# Reshaping an antibody Fv against holo-[acyl-carrier-protein] synthase

The surface this binder covers is a mostly helical patch on holo-[acyl-carrier-protein] synthase from Leuconostoc citreum, where charged and polar side chains mingle with aliphatic and aromatic ones. The binder is an antibody Fv, a pair of heavy and light variable domains. Every structure and binding outcome here comes from a prediction model, and none has been measured.

Target sequence: MIIGIGNDTEAISRVGQIVARQTKFMDSILTPAEREQALERKGKHFHEFVAGRFSAKEAFSKATGYGIGEKVHWHDIEILNEPNGRPIMQVKNFRYKTYVAITHSGDFVNTVVIIERLTILERLSLKFFPKRGVL

Starting Fv: VH: EVQLQQSGPELVKPGASVKVSCKASGYTLTNSQTYWVKQSHGKSLEWIGYINTQVDAFSYNQKFKGKATLTVDKSSSTAFMHLNSLTSEDSAVYYCARDVIGKRGSKEYWGQGTSVTVSS VL: DIVLTQSPASLAVSLGQRATISCKASQSVSLFGIHLLNWYQQKPGQPPKLLIYAASTRTSAIPARFSGSGSGTDFTLNIHPVQEEDAATYYCQQDSGEVATFGGGTKLEIK

Folding the sequences together gives this model.
């Protein structure tokens, strides 16, 4: 059962300007593993990646109805790409399933986060329901 | 392992110009910004401005607009600060600093400082 | 510009005791809920050294005896236990606005 949905849109160039001056801002938003994936990218792809992660965490906040820093902090939300490029969101100490989609168009990134209640089977064996593609 | 090496001390007359260099070694300048700080003797630090050529971004403290000009030569990994029309008020130690994003978080590197003395 | 007011201007602390330094901003230093308030240590003849960023995050080489706290406009640097090598001037710095600014500094002496 879906219990929350949130979306967000962010200008990639705006995130680039923020990160260009306030690199400590990026450290506060991204987890160490997210920073590793970001640093594999260069130029506009680096800014696209950072904007996507920032926007996805905002979308998660909207899906819960709580601001980041209330119940869940920036580093508690981690979004990493699988080898096929699909983003997977994991949230520390969060008992619900999360789904994320990230798209880029022109100078913008668009993100959607869906929160779903765990099934009884999923609660019994979380390792059998990886947060990857539905295939 | 990152080192910022600034150019040596400058002793100049009023009205002259100086160009302070800040060379990075031990890494490339990707995903970093360079900013400059003034420290007059016995006083606090003043932020002059920053430059990041990766995204063509810069900004200056209003106090230093027209006084300081910041540039970067990417091929030599060297940042420059040009100070014009020097007066005794410009006598200070000038630092360059670089923010670098790394796996273990932001790292900030500082040059050793360049003393600029303006005397008649 | 955002004015940062540090207090005290100087303090003397015995070895092993706690040093507490305050930094108050004239307006919020938050950007998207992140407090862009940093702490620097400067010893004579040396450049400033970053200790803490985003109000409370230590850089990787900084000992745990340094801690930062606060939010909004009121921030604190704590050093506990104080060691001889901690004798220095400490500056707060904000990087949330168009212009970054520094506090006036706090000189820590070991008595």
């Amino acid at each position: 059962m879906i219990i929350g949905i949130g979306n967000d849109t962010e200008a990639i160039s705006r995130v680039g300007q923020i990160v260009a001056r306030q690199t400590k801002f990026m450290d506060s938003i991204l987890t160490p593993a997210e920073r590793e994936q970001a640093l594999e990218r260069k130029g506009k792809h680096f800014h696209e990646f950072v904007a996507g992660r920032f926007s996805a965490k905002e979308a998660f906040s909207k899906a819960t109805g709580y601001g980041i820093g209330e119940k869940v902090h920036w580093h508690d939300i981690e979004i990493l790409n699988e080898p096929n490029g699909r983003p997977i969101m994991q949230v520390k100490n969060f008992r619900y399933k999360t789904y994320v989609a990230i798209t880029h168009s022109g100078d913008f990134v668009n993100t959607v986060v869906i929160i779903e209640r765990l099934t009884i089977l999923e609660r019994l064996s979380l390792k059998f329901f990886p947060k990857r593609g539905v295939l | 392992e990152v080192q910022l090496q600034q150019s040596g001390p400058e002793l100049v007359k009023p009205g002259a110009s100086v160009k302070v260099s800040c060379k990075a070694s031990g890494y490339t300048l990707t995903n970093s910004q360079t900013y400059w700080v003034k420290q007059s003797h016995g006083k606090s630090l003043e932020w002059i401005g920053y430059i990041n050529t990766q995204v063509d971004a810069f900004s200056y403290n209003q106090k230093f607009k027209g006084k300081a000009t910041l540039t970067v030569d990417k091929s030599s990994s060297t940042a420059f600060m040009h100070l014009n029309s020097l007066t005794s008020e410009d006598s200070a130690v000038y630092y360059c600093a670089r923010d670098v994003i790394g796996k273990r978080g932001s790292k900030e590197y500082w040059g050793q400082g360049t003393s600029v003395t303006v005397s008649s | 510009d955002i004015v940062l007011t540090q207090s005290p201007a100087s303090l003397a602390v015995s070895l092993g005791q706690r040093a507490t330094i305050s930094c108050k901003a004239s307006q919020s230093v938050s950007l998207f809920g992140i407090h862009l308030l940093n702490w620097y240590q400067q010893k004579p003849g040396q450049p400033p050294k970053l200790l803490i960023y985003a109000a409370s995050t230590r850089t990787s080489a900084i000992p745990a005896r340094f801690s930062g706290s606060g939010s909004g406009t009121d921030f604190t640097l704590n050093i506990h236990p104080v060691q001889e090598e901690d004798a220095a001037t400490y500056y707060c710095q904000q990087d949330s606005g168009e212009v970054a600014t520094f506090g006036g500094g706090t000189k820590l002496e070991i008595k």

Binder residues carry the prefix H: (heavy) or L: (light) and are numbered sequentially along each chain, without an antibody numbering scheme. Residues with no prefix belong to the target.

At the start, the light chain's CDR-L1 loop lies against Ile18, Phe25, Phe54 and Trp74, while CDR-L3 meets Arg21 and Gln22. The heavy chain reaches from Ala20, Thr23, Lys24 and Asp27 out to Glu36 and Phe46. Each step makes one or more replacements in the reference, meaning the best design so far, and is judged against it.

## Step 1: H:Asn31Phe, L:Asn38Phe, L:Glu98Tyr

With these aromatic replacements in CDR-H1, L1 and L3, the design comes out behind in the prediction. H:Phe31 adds Leu39 to its contact with Phe46, L:Phe38 adds Gln22 to Lys24, and L:Tyr98 keeps the backbone hydrogen bond to Arg21. However, H:Asp99 loses its hydrogen bond to Thr23. The added bulk may disturb neighboring polar contacts, though no single replacement can be blamed. The starting design remains the reference.

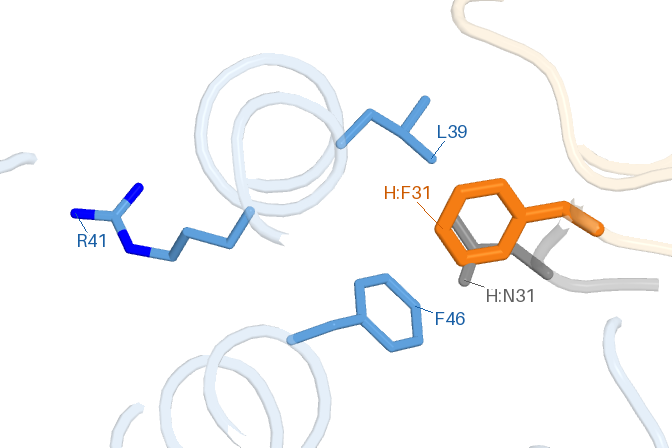
H:Asn31Phe beside Leu39, Arg41 and Phe46, with the old side chain gray, the new one orange and target residues blue. Each close-up shows one of several predicted models, with close polar atoms joined by dashes; the text follows the consensus of the predictions, so the two can differ.

## Step 2: H:Ile101Thr, H:Gly102Arg, H:Glu108Ile

Predicted affinity is lower after these CDR-H3 replacements. Position H:101 keeps Met26 but trades Thr23 for Leu39, and H:Arg102 only grazes the target, as the glycine did. Isoleucine cannot reproduce the salt bridge from H:Glu108 to Lys24, and H:Asp99 loses its bridge to that lysine too. Leaving the positive charge without these partners plausibly hurts. None of the replacements is kept.

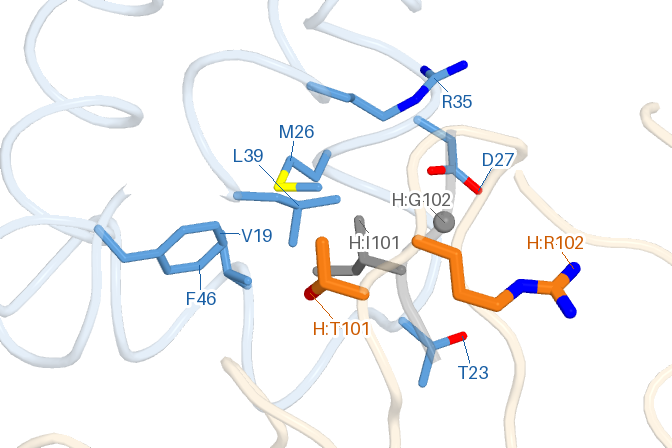
H:Ile101Thr and H:Gly102Arg near Thr23, Met26, Arg35 and Leu39.

## Step 3: H:Gly105Pro, L:Leu36Trp, L:Thr59Glu

This combination is more likely to bind, by the model. In CDR-L1, L:Leu36 only brushed Gln22 and Phe25, whereas the broad tryptophan ring rests against both and against Lys24. In CDR-L2, L:Glu59 forms a salt bridge to Lys24 where threonine had no lasting contact. H:Pro105 stays at the fringe, though proline may stiffen CDR-H3. Better coverage of Lys24 and Phe25 is a reasonable explanation, but the credit is shared. All three enter the new reference.

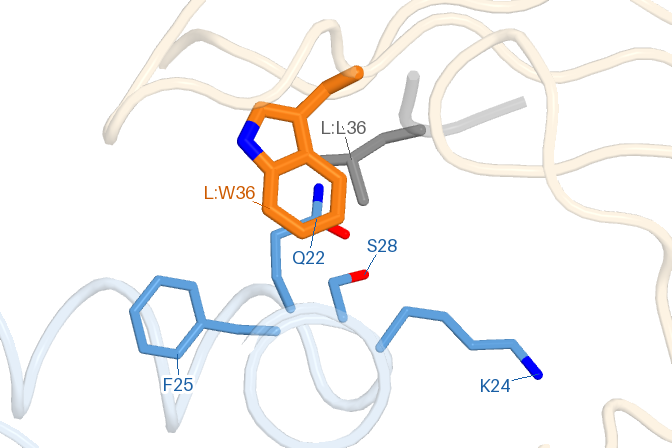
L:Leu36Trp with Gln22, Lys24, Phe25 and Ser28.

## Step 4: H:Tyr50Glu, H:Arg104Leu, H:Ser106Asn

These heavy-chain replacements leave predicted affinity about level. H:Glu50 in CDR-H2 adds a salt bridge to its contact with Arg21. In CDR-H3, the backbone of H:Leu104 bonds to Arg35, and H:Asn106 extends the serine's hydrogen bonding to Thr23 and Arg35. Polar groups must shed water to pair up, which may explain why the new bonds bring no net gain. The reference stands.

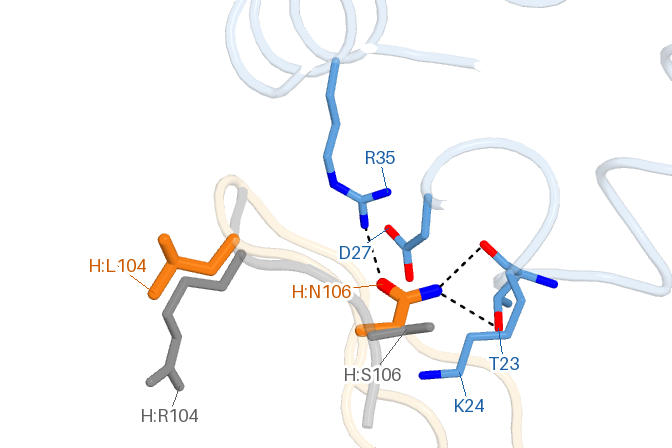
H:Ser106Asn and H:Arg104Leu with Thr23, Lys24, Asp27 and Arg35.

## Step 5: H:Asn52Tyr, L:Phe32His

The prediction puts this pair behind the reference, and the binder shifts on the target. L:Phe32 in CDR-L1 lay among Arg14, Val15, Ile18, Phe25 and Phe54, but the more polar histidine meets Glu58 and Trp74 instead. In CDR-H2, H:Tyr52 gives up the asparagine's hydrogen bond to the Ala20 backbone and touches Leu39. Either loss could unseat the binder, and both replacements are dropped.

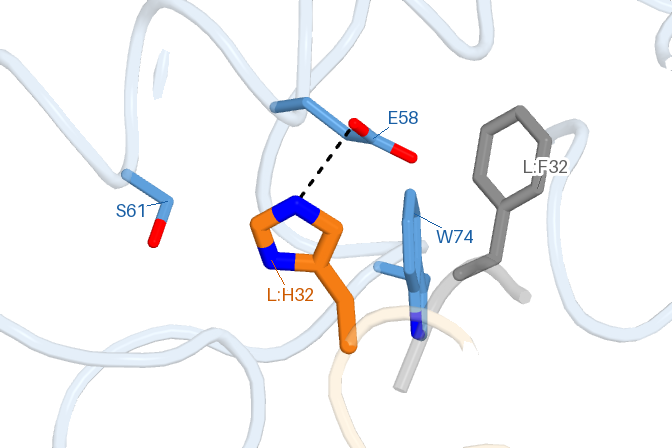
L:Phe32His near Glu58, Ser61 and Trp74, with the old binder overlaid on the new pose.

## Step 6: L:Phe32His, L:Asp95Glu

Paired with a CDR-L3 replacement, the histidine again gives lower predicted affinity and a shifted pose. Of the phenylalanine's partners it retains only Phe54, while its backbone bonds to Trp74. The longer L:Glu95 keeps its charge but loses the aspartate's salt bridge to Arg21. The repeat casts suspicion on L:His32, although it is not tested alone. The reference is unchanged.

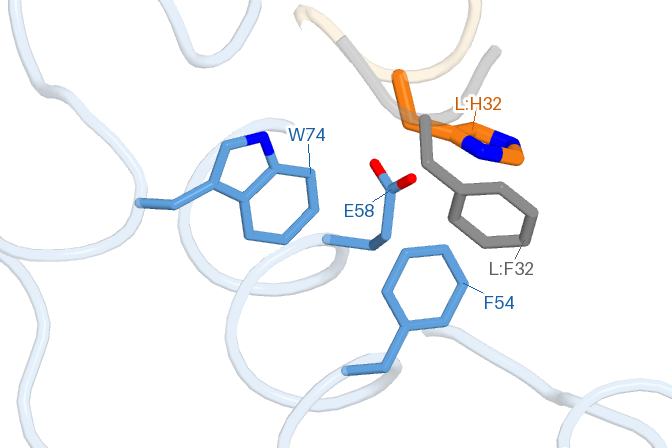
L:Phe32His near Phe54, Glu58 and Trp74, with the old binder overlaid on the new pose.

## Step 7: H:Arg104Lys, L:Glu98Asp

These charge-preserving replacements finish about even with the reference in the prediction. Before and after, H:104 only skims Arg35 and L:98 only skims Arg21. Such peripheral side chains probably have little to gain or lose. Neither replacement is kept.

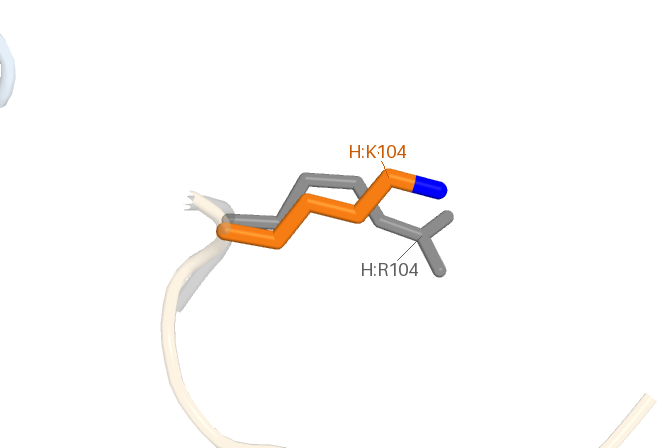
H:Arg104Lys, with no target residue close enough to draw.

## Step 8: H:Gln33Leu, L:Gly33Ser

Predicted affinity is higher with this pair. In CDR-H1, leucine surrenders the glutamine's hydrogen bonds to the Ala20 and Arg21 backbone, but lies against Arg21 and Thr23, whose side chains offer nonpolar carbon despite their polar groups. In CDR-L1, serine supplies a hydroxyl that glycine lacked and bonds to Glu58. Nearby, H:Gln54 and H:Val55 gain contact with Phe46. Either replacement could drive the gain, and both join the reference.

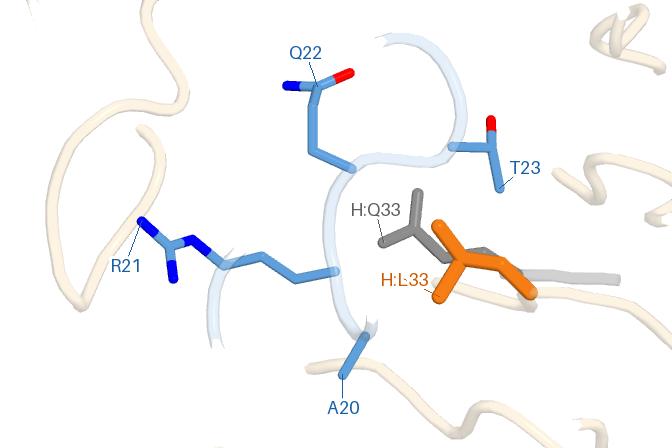
H:Gln33Leu with Ala20, Arg21, Gln22 and Thr23.

## Step 9: L:Ile34Phe

On its own, this CDR-L1 replacement comes out ahead in the prediction. In the reference, the isoleucine's only firm contact is Ile29. Phenylalanine spans Ser28, Ile29 and Trp74, and neighboring L:Trp36 now reaches Ile18. The larger, flat ring appears to fill this mostly hydrophobic site better. It is carried forward.

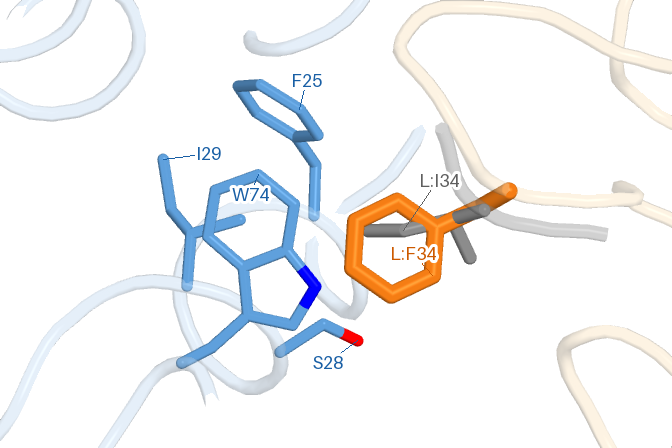
L:Ile34Phe among Phe25, Ser28, Ile29 and Trp74.

## Step 10: L:Trp36Tyr, L:Tyr53Gln, L:Gly97Tyr

By the model, this variant is less likely to bind. L:Tyr36 keeps Ile18, Gln22 and Phe25 but loses the tryptophan's contact with Lys24. Framework position L:53 still touches Lys24, and L:97 in CDR-L3 retains its backbone bond to Arg21. Lys24 also loses the L:Glu59 salt bridge and a backbone bond from H:Ser106. A looser hold on the lysine may outweigh a new H:Lys103 bridge to Glu36. The reference stays.

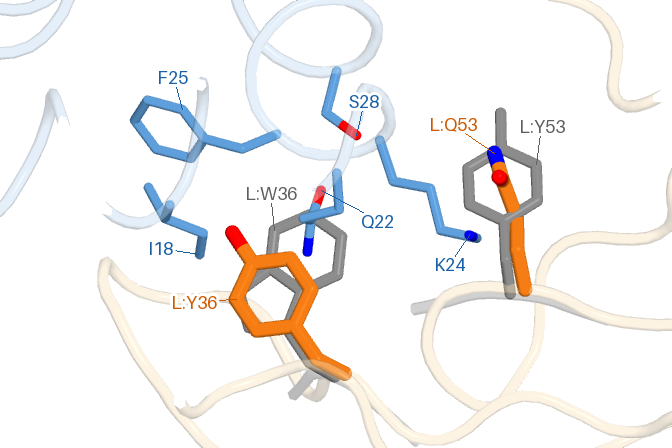
L:Trp36Tyr and L:Tyr53Gln with Ile18, Gln22, Lys24, Phe25 and Ser28.

## Step 11: H:Ser106Gln

Predicted affinity is essentially unchanged by this CDR-H3 replacement. Serine hydrogen bonds to Thr23, Lys24 and Asp27, yet glutamine merely brushes Lys24. H:Pro105 settles against Asp27 and Arg35, perhaps compensating. Together with step 4, this suggests that the bonds at H:106 are negotiable. Serine remains.

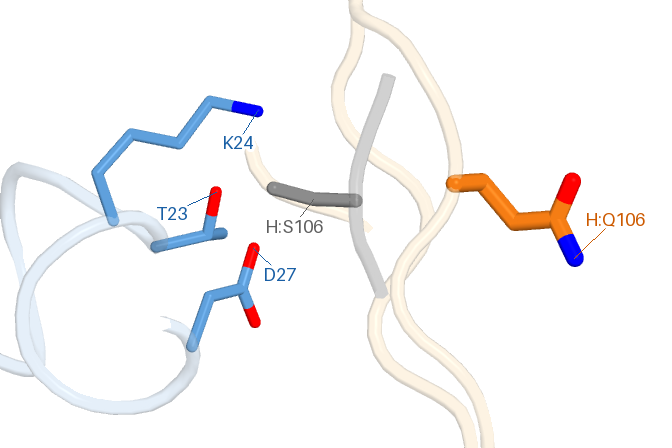
H:Ser106Gln near Thr23, Lys24 and Asp27.

## Step 12: L:Tyr53Trp

This framework replacement ties, roughly, with the reference in the prediction. Both rings lie against Lys24, and the larger one finds no new partner. Tyrosine seems to cover the available surface already, and it is retained.

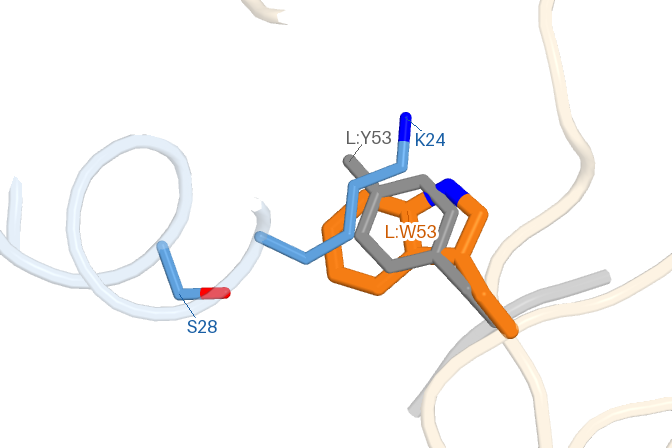
L:Tyr53Trp near Lys24 and Ser28.

## Step 13: H:Gln54Phe, L:Gly97Gln

The design with these replacements is more likely to bind, according to the model. In CDR-H2, glutamine made only glancing contact with Leu39 and Phe46, while phenylalanine sits firmly against both. L:Gln97 preserves the backbone bond to Arg21, which needs no particular side chain. The new hydrophobic contact is the likelier cause, though it is not isolated. Both pass into the reference.

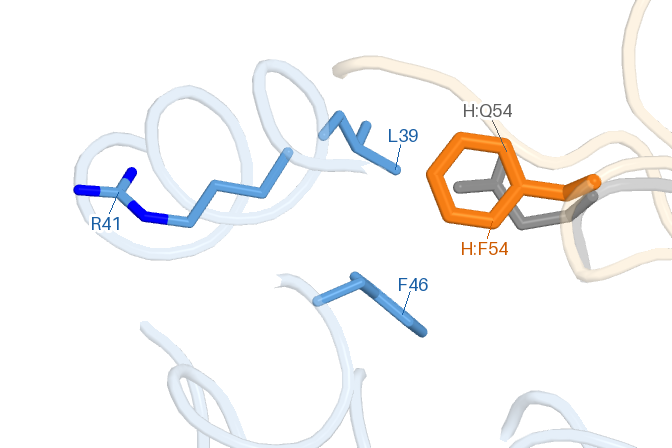
H:Gln54Phe beside Leu39, Arg41 and Phe46.

## Step 14: L:Phe32Ile

This lone CDR-L1 replacement falls behind in the prediction. Isoleucine keeps Ile18, Phe25 and Phe54 but lacks the ring's reach to Glu10, Arg14 and Val15. Since histidine also appears only in designs that fall behind, the site seems to want size and nonpolar character together. Phenylalanine stays.

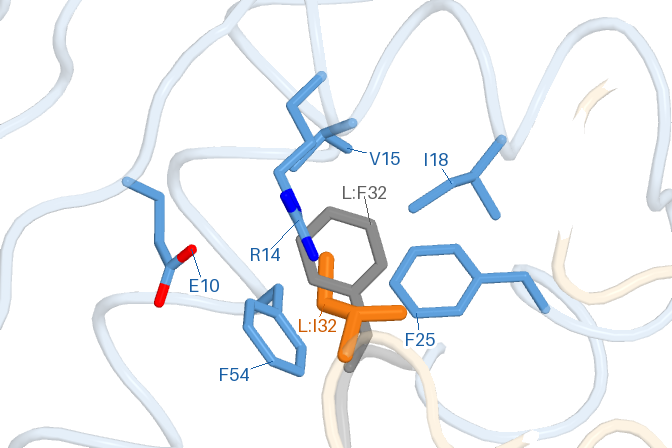
L:Phe32Ile among Glu10, Arg14, Val15, Ile18, Phe25 and Phe54.

## Step 15: L:Trp36Ser, L:Glu98Asp

With this pair, predicted affinity is lower. Serine offers a hydrogen bond to Gln22 in place of the tryptophan's broad contact with Ile18, Gln22, Lys24 and Phe25, and L:Phe32 slips away from Glu10 and Arg14. L:Asp98 stays peripheral and was tolerated in step 7, so losing the tryptophan is the probable cause. Neither replacement is kept.

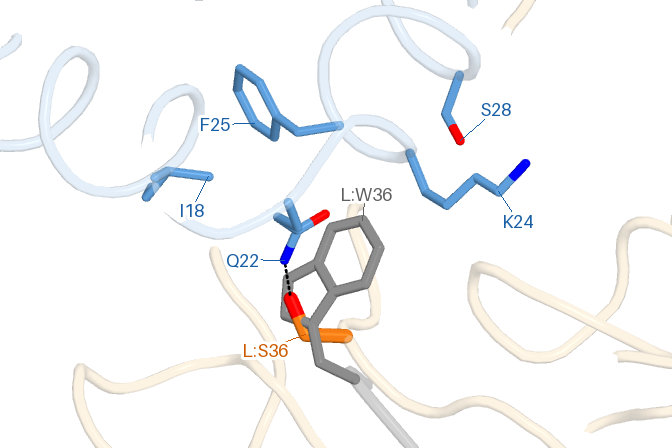
L:Trp36Ser with Ile18, Gln22, Lys24, Phe25 and Ser28.

## The final design

The best design overall is the reference from step 13, carrying H:Gln33Leu, H:Gln54Phe, H:Gly105Pro, L:Gly33Ser, L:Ile34Phe, L:Leu36Trp, L:Thr59Glu and L:Gly97Gln. It comes out far ahead of the start in the prediction, and its interface is modelled with confidence.

Final Fv: VH: EVQLQQSGPELVKPGASVKVSCKASGYTLTNSLTYWVKQSHGKSLEWIGYINTFVDAFSYNQKFKGKATLTVDKSSSTAFMHLNSLTSEDSAVYYCARDVIGKRPSKEYWGQGTSVTVSS VL: DIVLTQSPASLAVSLGQRATISCKASQSVSLFSFHWLNWYQQKPGQPPKLLIYAASTRESAIPARFSGSGSGTDFTLNIHPVQEEDAATYYCQQDSQEVATFGGGTKLEIK

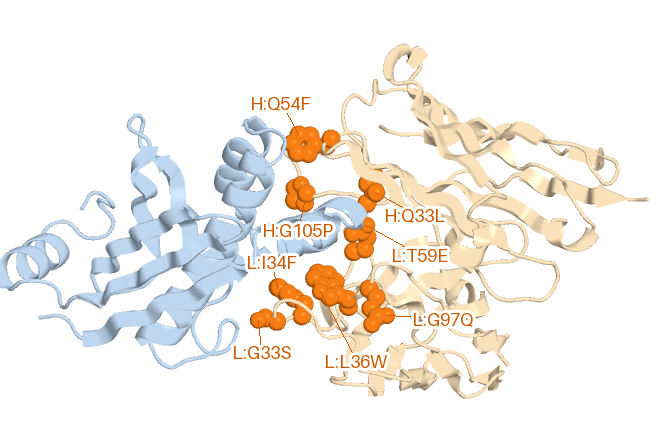
The final complex, with the target pale blue, the binder pale orange and side chains that differ from the start as orange spheres.

## What this target wants from a binder

Above all, the predictions favor large aromatic side chains in CDR-L1: phenylalanine at L:32 against Val15, Ile18, Phe25 and Phe54, phenylalanine at L:34 against Ile29 and Trp74, and tryptophan at L:36 across Ile18, Gln22, Lys24 and Phe25. The evidence is most direct for L:32 and L:34, where single replacements isolate the effect.

With less certainty, they favor an acid at L:59 for Lys24, a small hydrogen-bond donor at L:33 for Glu58, leucine at H:33 beside Arg21 and Thr23, and phenylalanine at H:54 against Leu39 and Phe46. Positions H:104, H:106 and L:98 tolerate the alternatives discussed in steps 4, 7 and 11, and a larger ring at L:53 adds nothing.

The predictions argue against smaller or more polar side chains at L:32 and L:36, and against stripping Lys24 of its partners. Aromatic bulk or extra hydrogen bonds alone do not ensure a gain: the favored rings are those that fit a nonpolar patch while sparing the contacts around it.